Student: The target is a thioredoxin family protein from Bacteroidota, possibly a single domain of it: MAVSNVNDSEFNKALKTHDDVIVKYYADWCGACRLYAPIFKRLSEDKRFKKVKFLEVNIDHCPRAKGKVKIDFIPFVATFKNGELLDAMPTTQQTKTVIMLEELVRYDALIEHNYR

The starting binder is a nanobody, numbered sequentially rather than by an antibody scheme: QVQLQESGGGSVQAGGSLKLSCAASGRTSSIRPMGWFRQAPGQDREFVATIFRAGLTKYADSVKGRFTISRDNAKNTGYLQMNSLKPEDTAVYYCAAVSFDVETGGRPNYYWGQGTQVTVSS

Folding the sequences together gives this model.
């Protein structure tokens, strides 16, 4: 199983134990979230993102994880590098999620390339 | 296509301050990190600071505590506040931005401004 459904405690632990984390915020009443879920799952199985920990967080049950970002629409996606928020946006699109994942996995190279 | 335009360079005495701006135009919604680099005569271009879209920052050790990078995503503009300037900070300062190309699987594309001169006199 590539996507972990987490509560607040598990969310905080994941941020402390994984360098690269992506989070999908959803709710059971959200139809768009159901359409997005298979896209997020498929990306979690993509070899490009093997080192990324994929989480899903139910906003109705996880107030602390929800509080790490400002959510105005769901599904909402956030990336964390070494426990710090890197990017966050509402989206249902594979292309936008891939861009967020590519920025996350290329983080060190982006800083290093800027030197060159 | 992204175009970057720097402003705010100039000459100051040591200990002074300057604020650089970098205005992005074009396909600015694709920009993720923005940053600043500098190049002194006879030296390689060196990293100064980077800021990511949600606000995460990184600084070169030589400028930590003296320089602050910021951005206004609504205005597509990045800023570099430079305080406690030293003669060693004299350089051409370049704005940089990175976008990701979905068609090539998310390959980064790098954009550079033309540079703005900062001169710090002792």
């Amino acid at each position: 199983m590539a996507v972990s459904n987490v509560n607040d405690s598990e969310f905080n632990k994941a941020l402390k134990t994984h360098d690269d984390v992506i989070v999908k915020y959803y709710a059971d009443w959200c139809g768009a979230c159901r359409l997005y879920a298979p896209i997020f799952k498929r990306l979690s199985e993509d070899k490009r993102f093997k080192k990324v920990k994929f989480l899903e967080v139910n906003i109705d049950h996880c107030p602390r994880a929800k509080g790490k970002v400002k959510i105005d629409f769901i599904p909402f996606v956030a990336t964390f590098k070494n426990g710090e928020l890197l990017d966050a946006m509402p989206t249902t699109q594979q292309t936008k999620t891939v861009i967020m994942l590519e920025e996350l996995v290329r983080y060190d190279a982006l800083i290093e390339h800027n030197y060159r | 296509q992204v175009q970057l335009q720097e402003s705010g360079g100039g000459s100051v005495q040591a200990g002074g301050s300057l604020k650089l701006s970098c205005a992005a135009s074009g396909r600015t919604s694709s920009i993720r990190p923005m940053g600043w680099f500098r190049q002194a005569p006879g030296q390689d271009r060196e990293f100064v600071a980077t800021i990511f879209r949600a606000g995460l920052t990184k600084y070169a050790d030589s400028v930590k505590g003296r320089f602050t990078i910021s951005r206004d995503n609504a205005k597509n503009t990045g800023y570099l506040q430079m305080n406690s300037l030293k003669p060693e900070d004299t350089a051409v300062y370049y704005c940089a931005a990175v976008s990701f190309d979905v068609e090539t699987g998310g390959r980064p594309n790098y954009y550079w401004g033309q540079g703005t001169q900062v001169t710090v006199s002792s």

Where do they meet?

Tutor: The structures and binding changes here are all computed, not measured. The nanobody covers a target strand, E84 to A88, and a mostly helical stretch, T95 to Y115. Its CDR2 lies along the strand, where binder R53 and CDR1's R32 form salt bridges with target D87. CDR3 rests on the helical stretch, and framework residues F37 and F47 meet its far end. This sequence is our first working design.

Student: Would G106D, in CDR3, tighten or loosen the grip on the target?

Tutor: Loosen it, the prediction says. The glycine only grazes target E102 and R106. Aspartate gains a salt bridge with target R48 but presses against E102, and that repulsion may outweigh the gain. Binder R53 also loses its hydrogen bond to the target's A88 backbone.

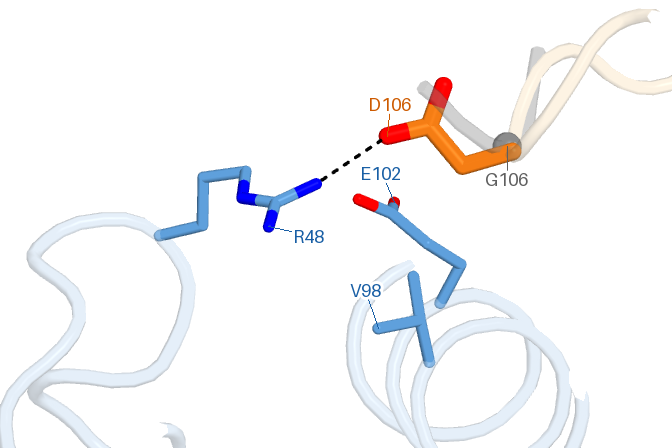
G106D beside target R48, V98 and E102, with the old side chain gray, the new one orange and target residues blue. The close-ups each come from a single predicted structure, whose polar contacts are dashed; the text counts only contacts that most of the models share.

Student: Predict the direction in which V102T, in CDR3, shifts affinity.

Tutor: Neither direction; predicted affinity is about unchanged. Valine lies against target T95 and I99, while the similarly shaped threonine keeps only I99. A purely hydrophobic side chain seems unnecessary here. The valine stays.

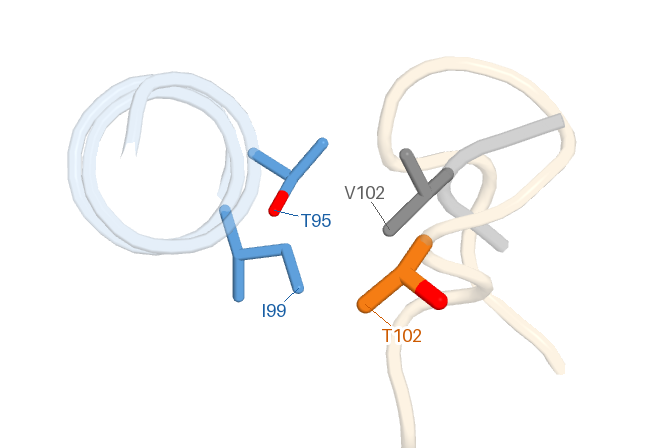
V102T with target T95 and I99.

Student: Is G106K harmful or helpful to the complex?

Tutor: Harmful, as modelled. Lysine merely brushes target R106 and finds no acidic partner. Both charges fare worse than glycine, so perhaps this spot, near acidic and basic target residues, suits a small neutral residue.

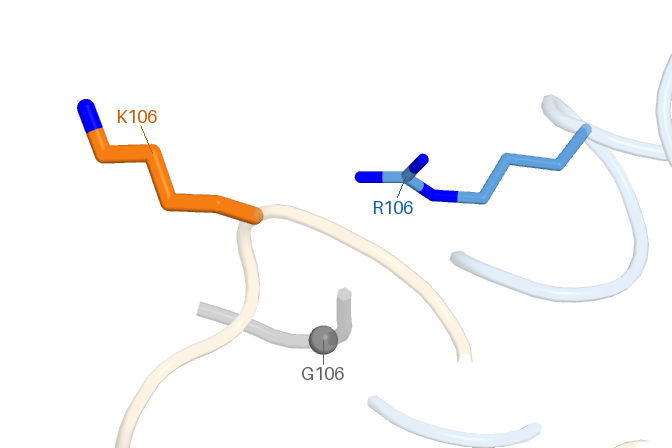
G106K near target R106, with the old binder laid onto the new pose.

Student: Would R32F in CDR1, with F52I in CDR2, tighten or loosen the grip?

Tutor: Loosen it greatly, by prediction. Binder F32 lies against target I99, E102 and E103, but cannot replace arginine's salt bridge with D87. Binder I52 keeps phenylalanine's partners, target L86, E103 and Y107. The lost charge pair is a plausible cause, though either substitution could contribute.

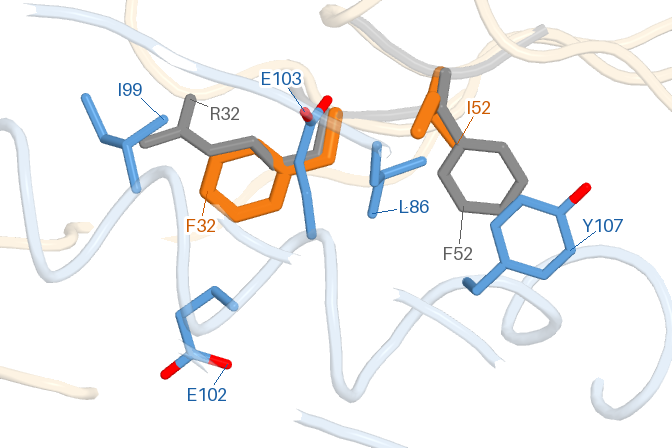
R32F and F52I with target L86, I99, E102, E103 and Y107, the old binder laid onto the new pose.

Student: Which way does Y110L, in CDR3, shift affinity?

Tutor: Neither way, most likely. Tyrosine rests on target H113, and leucine settles against Y115 instead. Trading one contact for another appears to cost little, and the working design is unchanged.

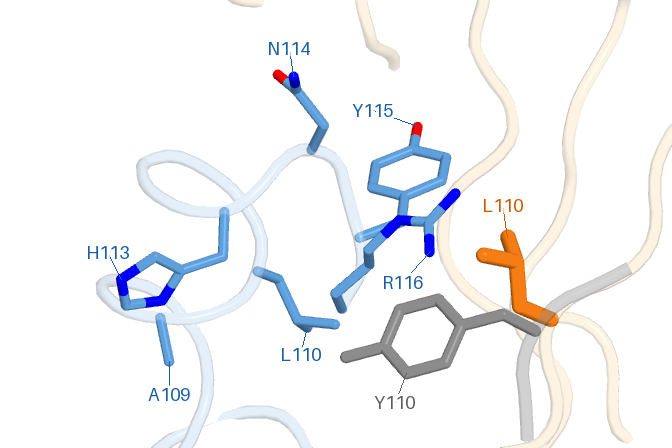
Y110L beside target H113, Y115 and their neighbours.

Student: Is R32Y with P33Y, both in CDR1, harmful or helpful?

Tutor: Very harmful, the model suggests. Binder Y32 touches target I99 and E103, and Y33 reaches L110 and I111, whereas proline hardly touches the target. Yet the salt bridge from position 32 to target D87 is gone again. Both mutants lacking R32 fare badly, although replacing the proline might also disturb the loop.

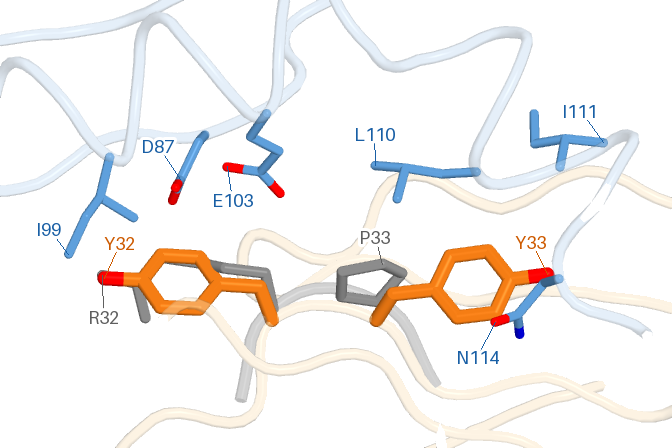
R32Y and P33Y with target D87, I99, E103, L110 and I111.

Student: Would F100I with G106S, both in CDR3, tighten or loosen the grip?

Tutor: Neither, likely. Isoleucine keeps phenylalanine's contacts with target I99, E102 and E103 but gives up L110, which binder P33 picks up. Serine leans on target E102. Binder R53 loses its salt bridge with D87 without an evident net penalty. A ring at 100 looks dispensable, but the pair is not adopted.

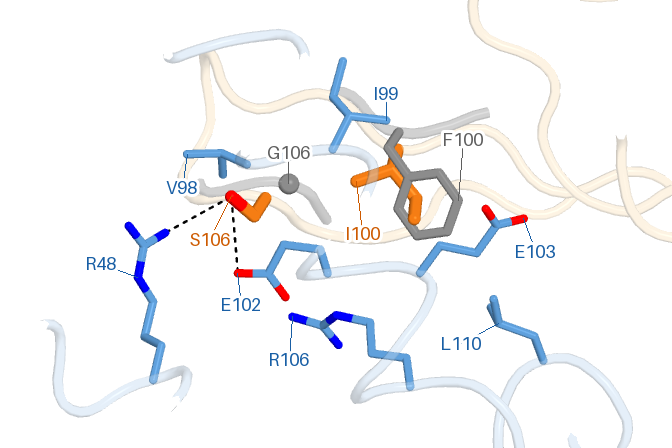
F100I and G106S with target I99, E102, E103, R106 and L110.

Student: Predict how F52L, by itself, shifts affinity.

Tutor: Downward; affinity likely drops. Leucine still meets target L86 and Y107 but no longer reaches E103, and binder F100 slips off target I99. The broad ring probably fills the space between the target's strand and helix better than a branched chain.

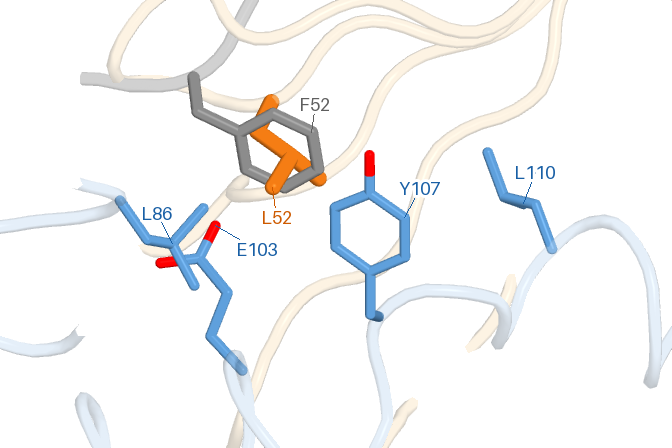
F52L with target L86, E103, Y107 and L110.

Student: Is R53S in CDR2, together with G106S, harmful or helpful?

Tutor: Harmful, in the prediction. Arginine offers a salt bridge to target D87 and a hydrogen bond to the A88 backbone; serine offers only a hydrogen bond to D87. Binder S106 makes a backbone hydrogen bond with target R106. Since G106S also appears in a neutral mutant, suspicion falls on R53S. That mutant loses the same salt bridge, however, so the bridge alone is an incomplete explanation.

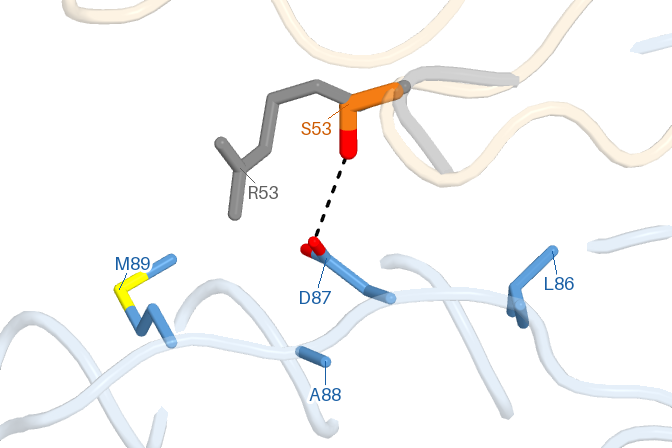
R53S with target L86, D87, A88 and M89.

Student: Would L56I, in CDR2, tighten or loosen the grip?

Tutor: It is expected to loosen it. Isoleucine keeps leucine's contacts with target E84 and L86 and adds L85. Elsewhere some contacts form and others break, including binder A54's with target D87. They do not clearly explain the drop, though branching next to the backbone might shift how CDR2 sits.

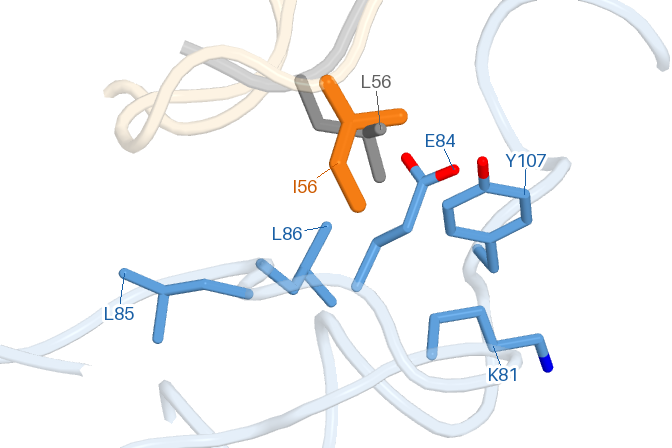
L56I with target E84, L85, L86 and Y107.

Student: In which direction does F100V with G105L, both in CDR3, move affinity?

Tutor: Downward, as computed. Valine barely reaches target I99 and E102, where phenylalanine sits firmly. Leucine finds no lasting partner, while glycine at least skims target R48 and E102. Position 100 may need more reach than valine has, but losing the flexible glycine could matter too.

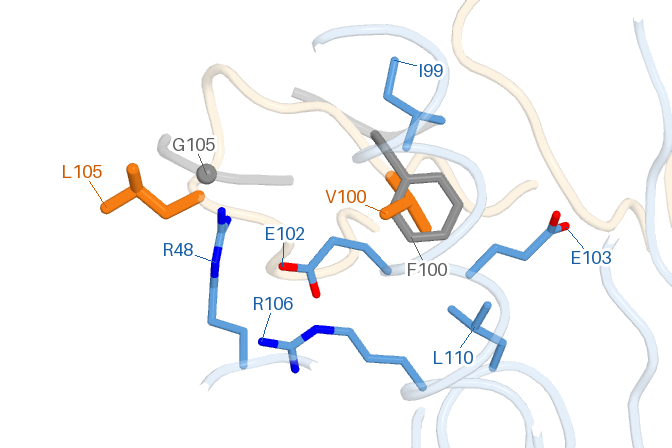
F100V and G105L with target R48, I99, E102, E103 and L110.

Student: Is Y110G harmful or helpful?

Tutor: Neither; it is predicted to be roughly neutral. The contact with target H113 disappears, and glycine only grazes Y115 and R116. Together with Y110L, this suggests the side chain contributes little. We are still on the starting sequence.

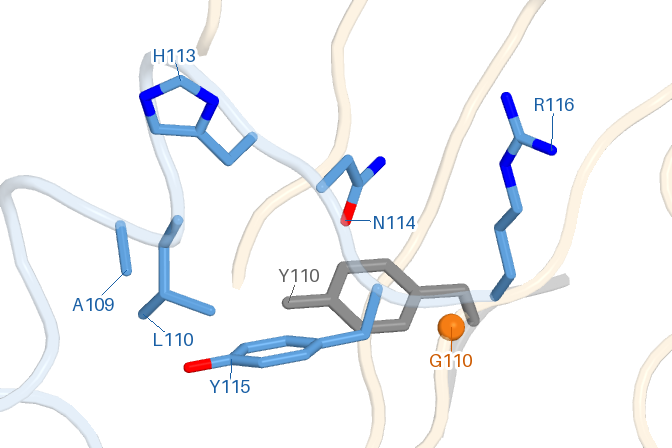
Y110G beside target H113, Y115 and R116.

Student: Would V102E tighten or loosen the grip?

Tutor: Tighten it, according to the model. Glutamate gives up valine's contact with target T95, stays against I99 and forms a salt bridge with K96. Threonine has neither the length nor the charge for that, which may be why it changes little. The framework also engages further: binder F37 meets target L110 and I111, and binder R45 makes a backbone hydrogen bond with N114. V102E joins the working design.

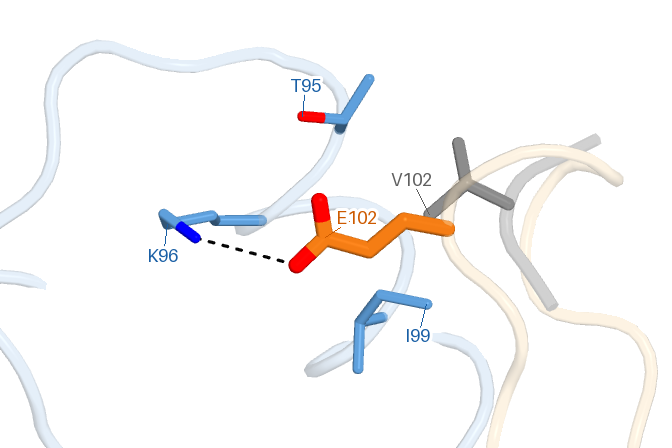
V102E with target T95, K96 and I99.

Student: On that background, predict the shift from K58I in CDR2 with G105A in CDR3.

Tutor: Sharply downward, by prediction. In the working design, binder K58 pairs with target D108 and lies against I111. Isoleucine keeps I111 and adds Y107 but forfeits the salt bridge, and the newly gained framework contacts vanish too. Alanine makes the same faint contacts as glycine. That points toward K58I, though a backbone effect at 105 remains possible.

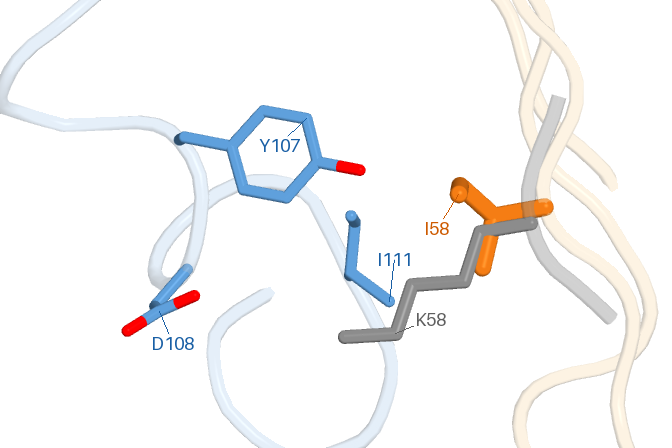
K58I with target Y107, D108 and I111.

Student: Is F52N with F100R harmful or helpful?

Tutor: Severely harmful, as modelled. Asparagine keeps only target L86, losing E103 and Y107. Arginine touches only target E103, whereas F100 in the working design also covers I99, E102 and R106. Binder E102 loses its salt bridge with target K96 as well. Even leucine is a step down at 52, so a small polar residue there is a reasonable suspect.

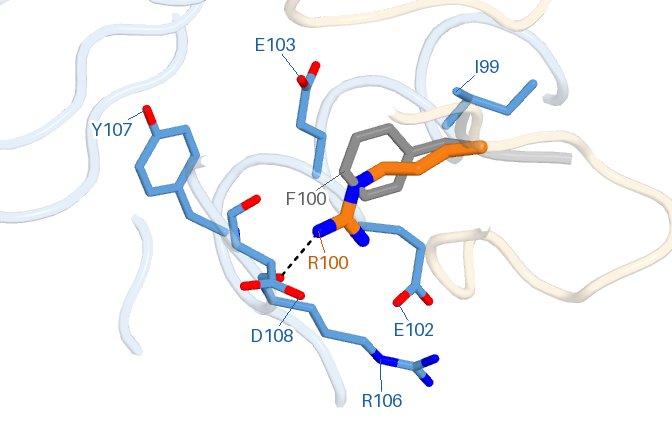
F100R with target I99, E102, E103, R106 and Y107.

Student: Would A54L in CDR2, with F100R, tighten or loosen the grip?

Tutor: Tighten it, the prediction says. Alanine hardly touches target L86 and D87 in the working design, while leucine lies along L85, D87 and A88. Arginine now rests on target I99, E102 and E103, a patch that may suit its long chain and positive tip, though no salt bridge appears. Binder L56 gains target Y107, and binder E102 hydrogen-bonds to target T95. Both substitutions are carried forward, and neither can be credited alone. Arginine is evidently acceptable at 100 in this setting, which further implicates F52N in the previous mutant.

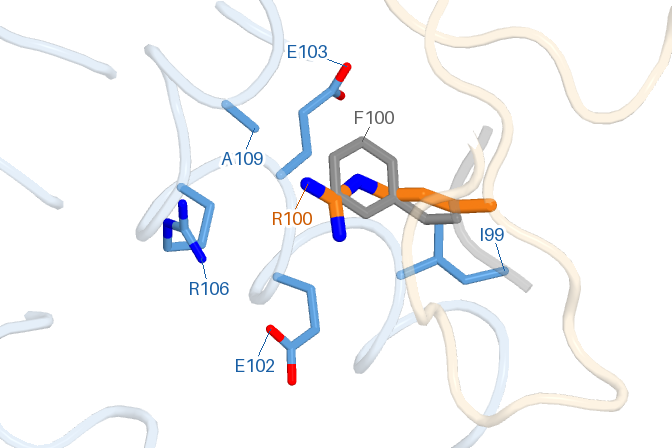
F100R with target I99, E102, E103, R106 and A109.

Student: Which way does A96M, at the base of CDR3, shift affinity?

Tutor: Downward; affinity likely drops a long way. Alanine sits against target L110, while methionine holds no stable contact. Binder F37 loses target L110, I111 and N114, moving to Y115. The larger side chain probably does not fit and pushes this part of the interface out of place. The alanine stays.

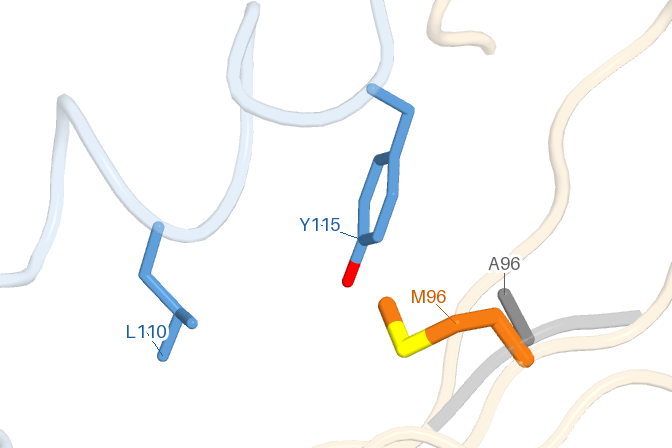
A96M with target L110 and Y115.

Student: Which design comes out best overall?

Tutor: The one carrying A54L, F100R and V102E, whose confidently modelled interface is predicted to bind far better than the start: QVQLQESGGGSVQAGGSLKLSCAASGRTSSIRPMGWFRQAPGQDREFVATIFRLGLTKYADSVKGRFTISRDNAKNTGYLQMNSLKPEDTAVYYCAAVSRDEETGGRPNYYWGQGTQVTVSS

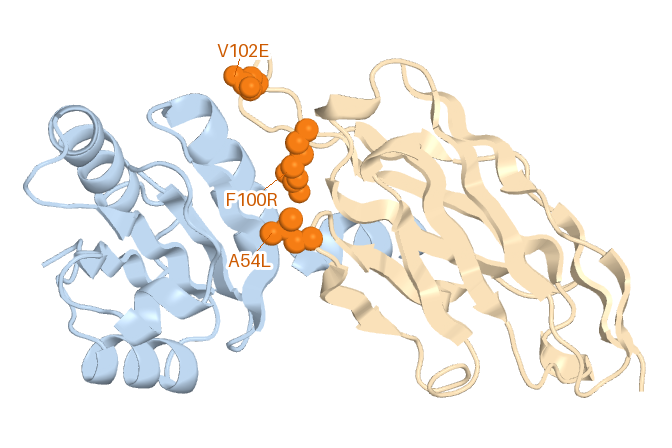
The final complex, with the target pale blue, the binder pale orange and side chains that differ from the start as orange spheres.

Student: So what does this target want from a binder?

Tutor: The predictions favor charged residues placed around a hydrophobic centre. Binder R32, R53 and K58 supply positive charge to target D87, E103 and D108, although their substitutions are seen only in pairs. Position 102 favors glutamate near target T95 and K96; in the final model, its clearest polar contact is with T95.

At the centre, they favor an aromatic F52 against target L86 and Y107, leucines at 54 and 56 along the strand, and enough reach at 100 to cover target I99, E102 and E103. A small A96 appears to let F37 settle against target L110 and I111. Position 110 is forgiving.

They argue against bulk at 96, charge at 106, isoleucine at 56, shrinking F52, and trading the basic residues for uncharged ones, even where the replacement finds new contacts.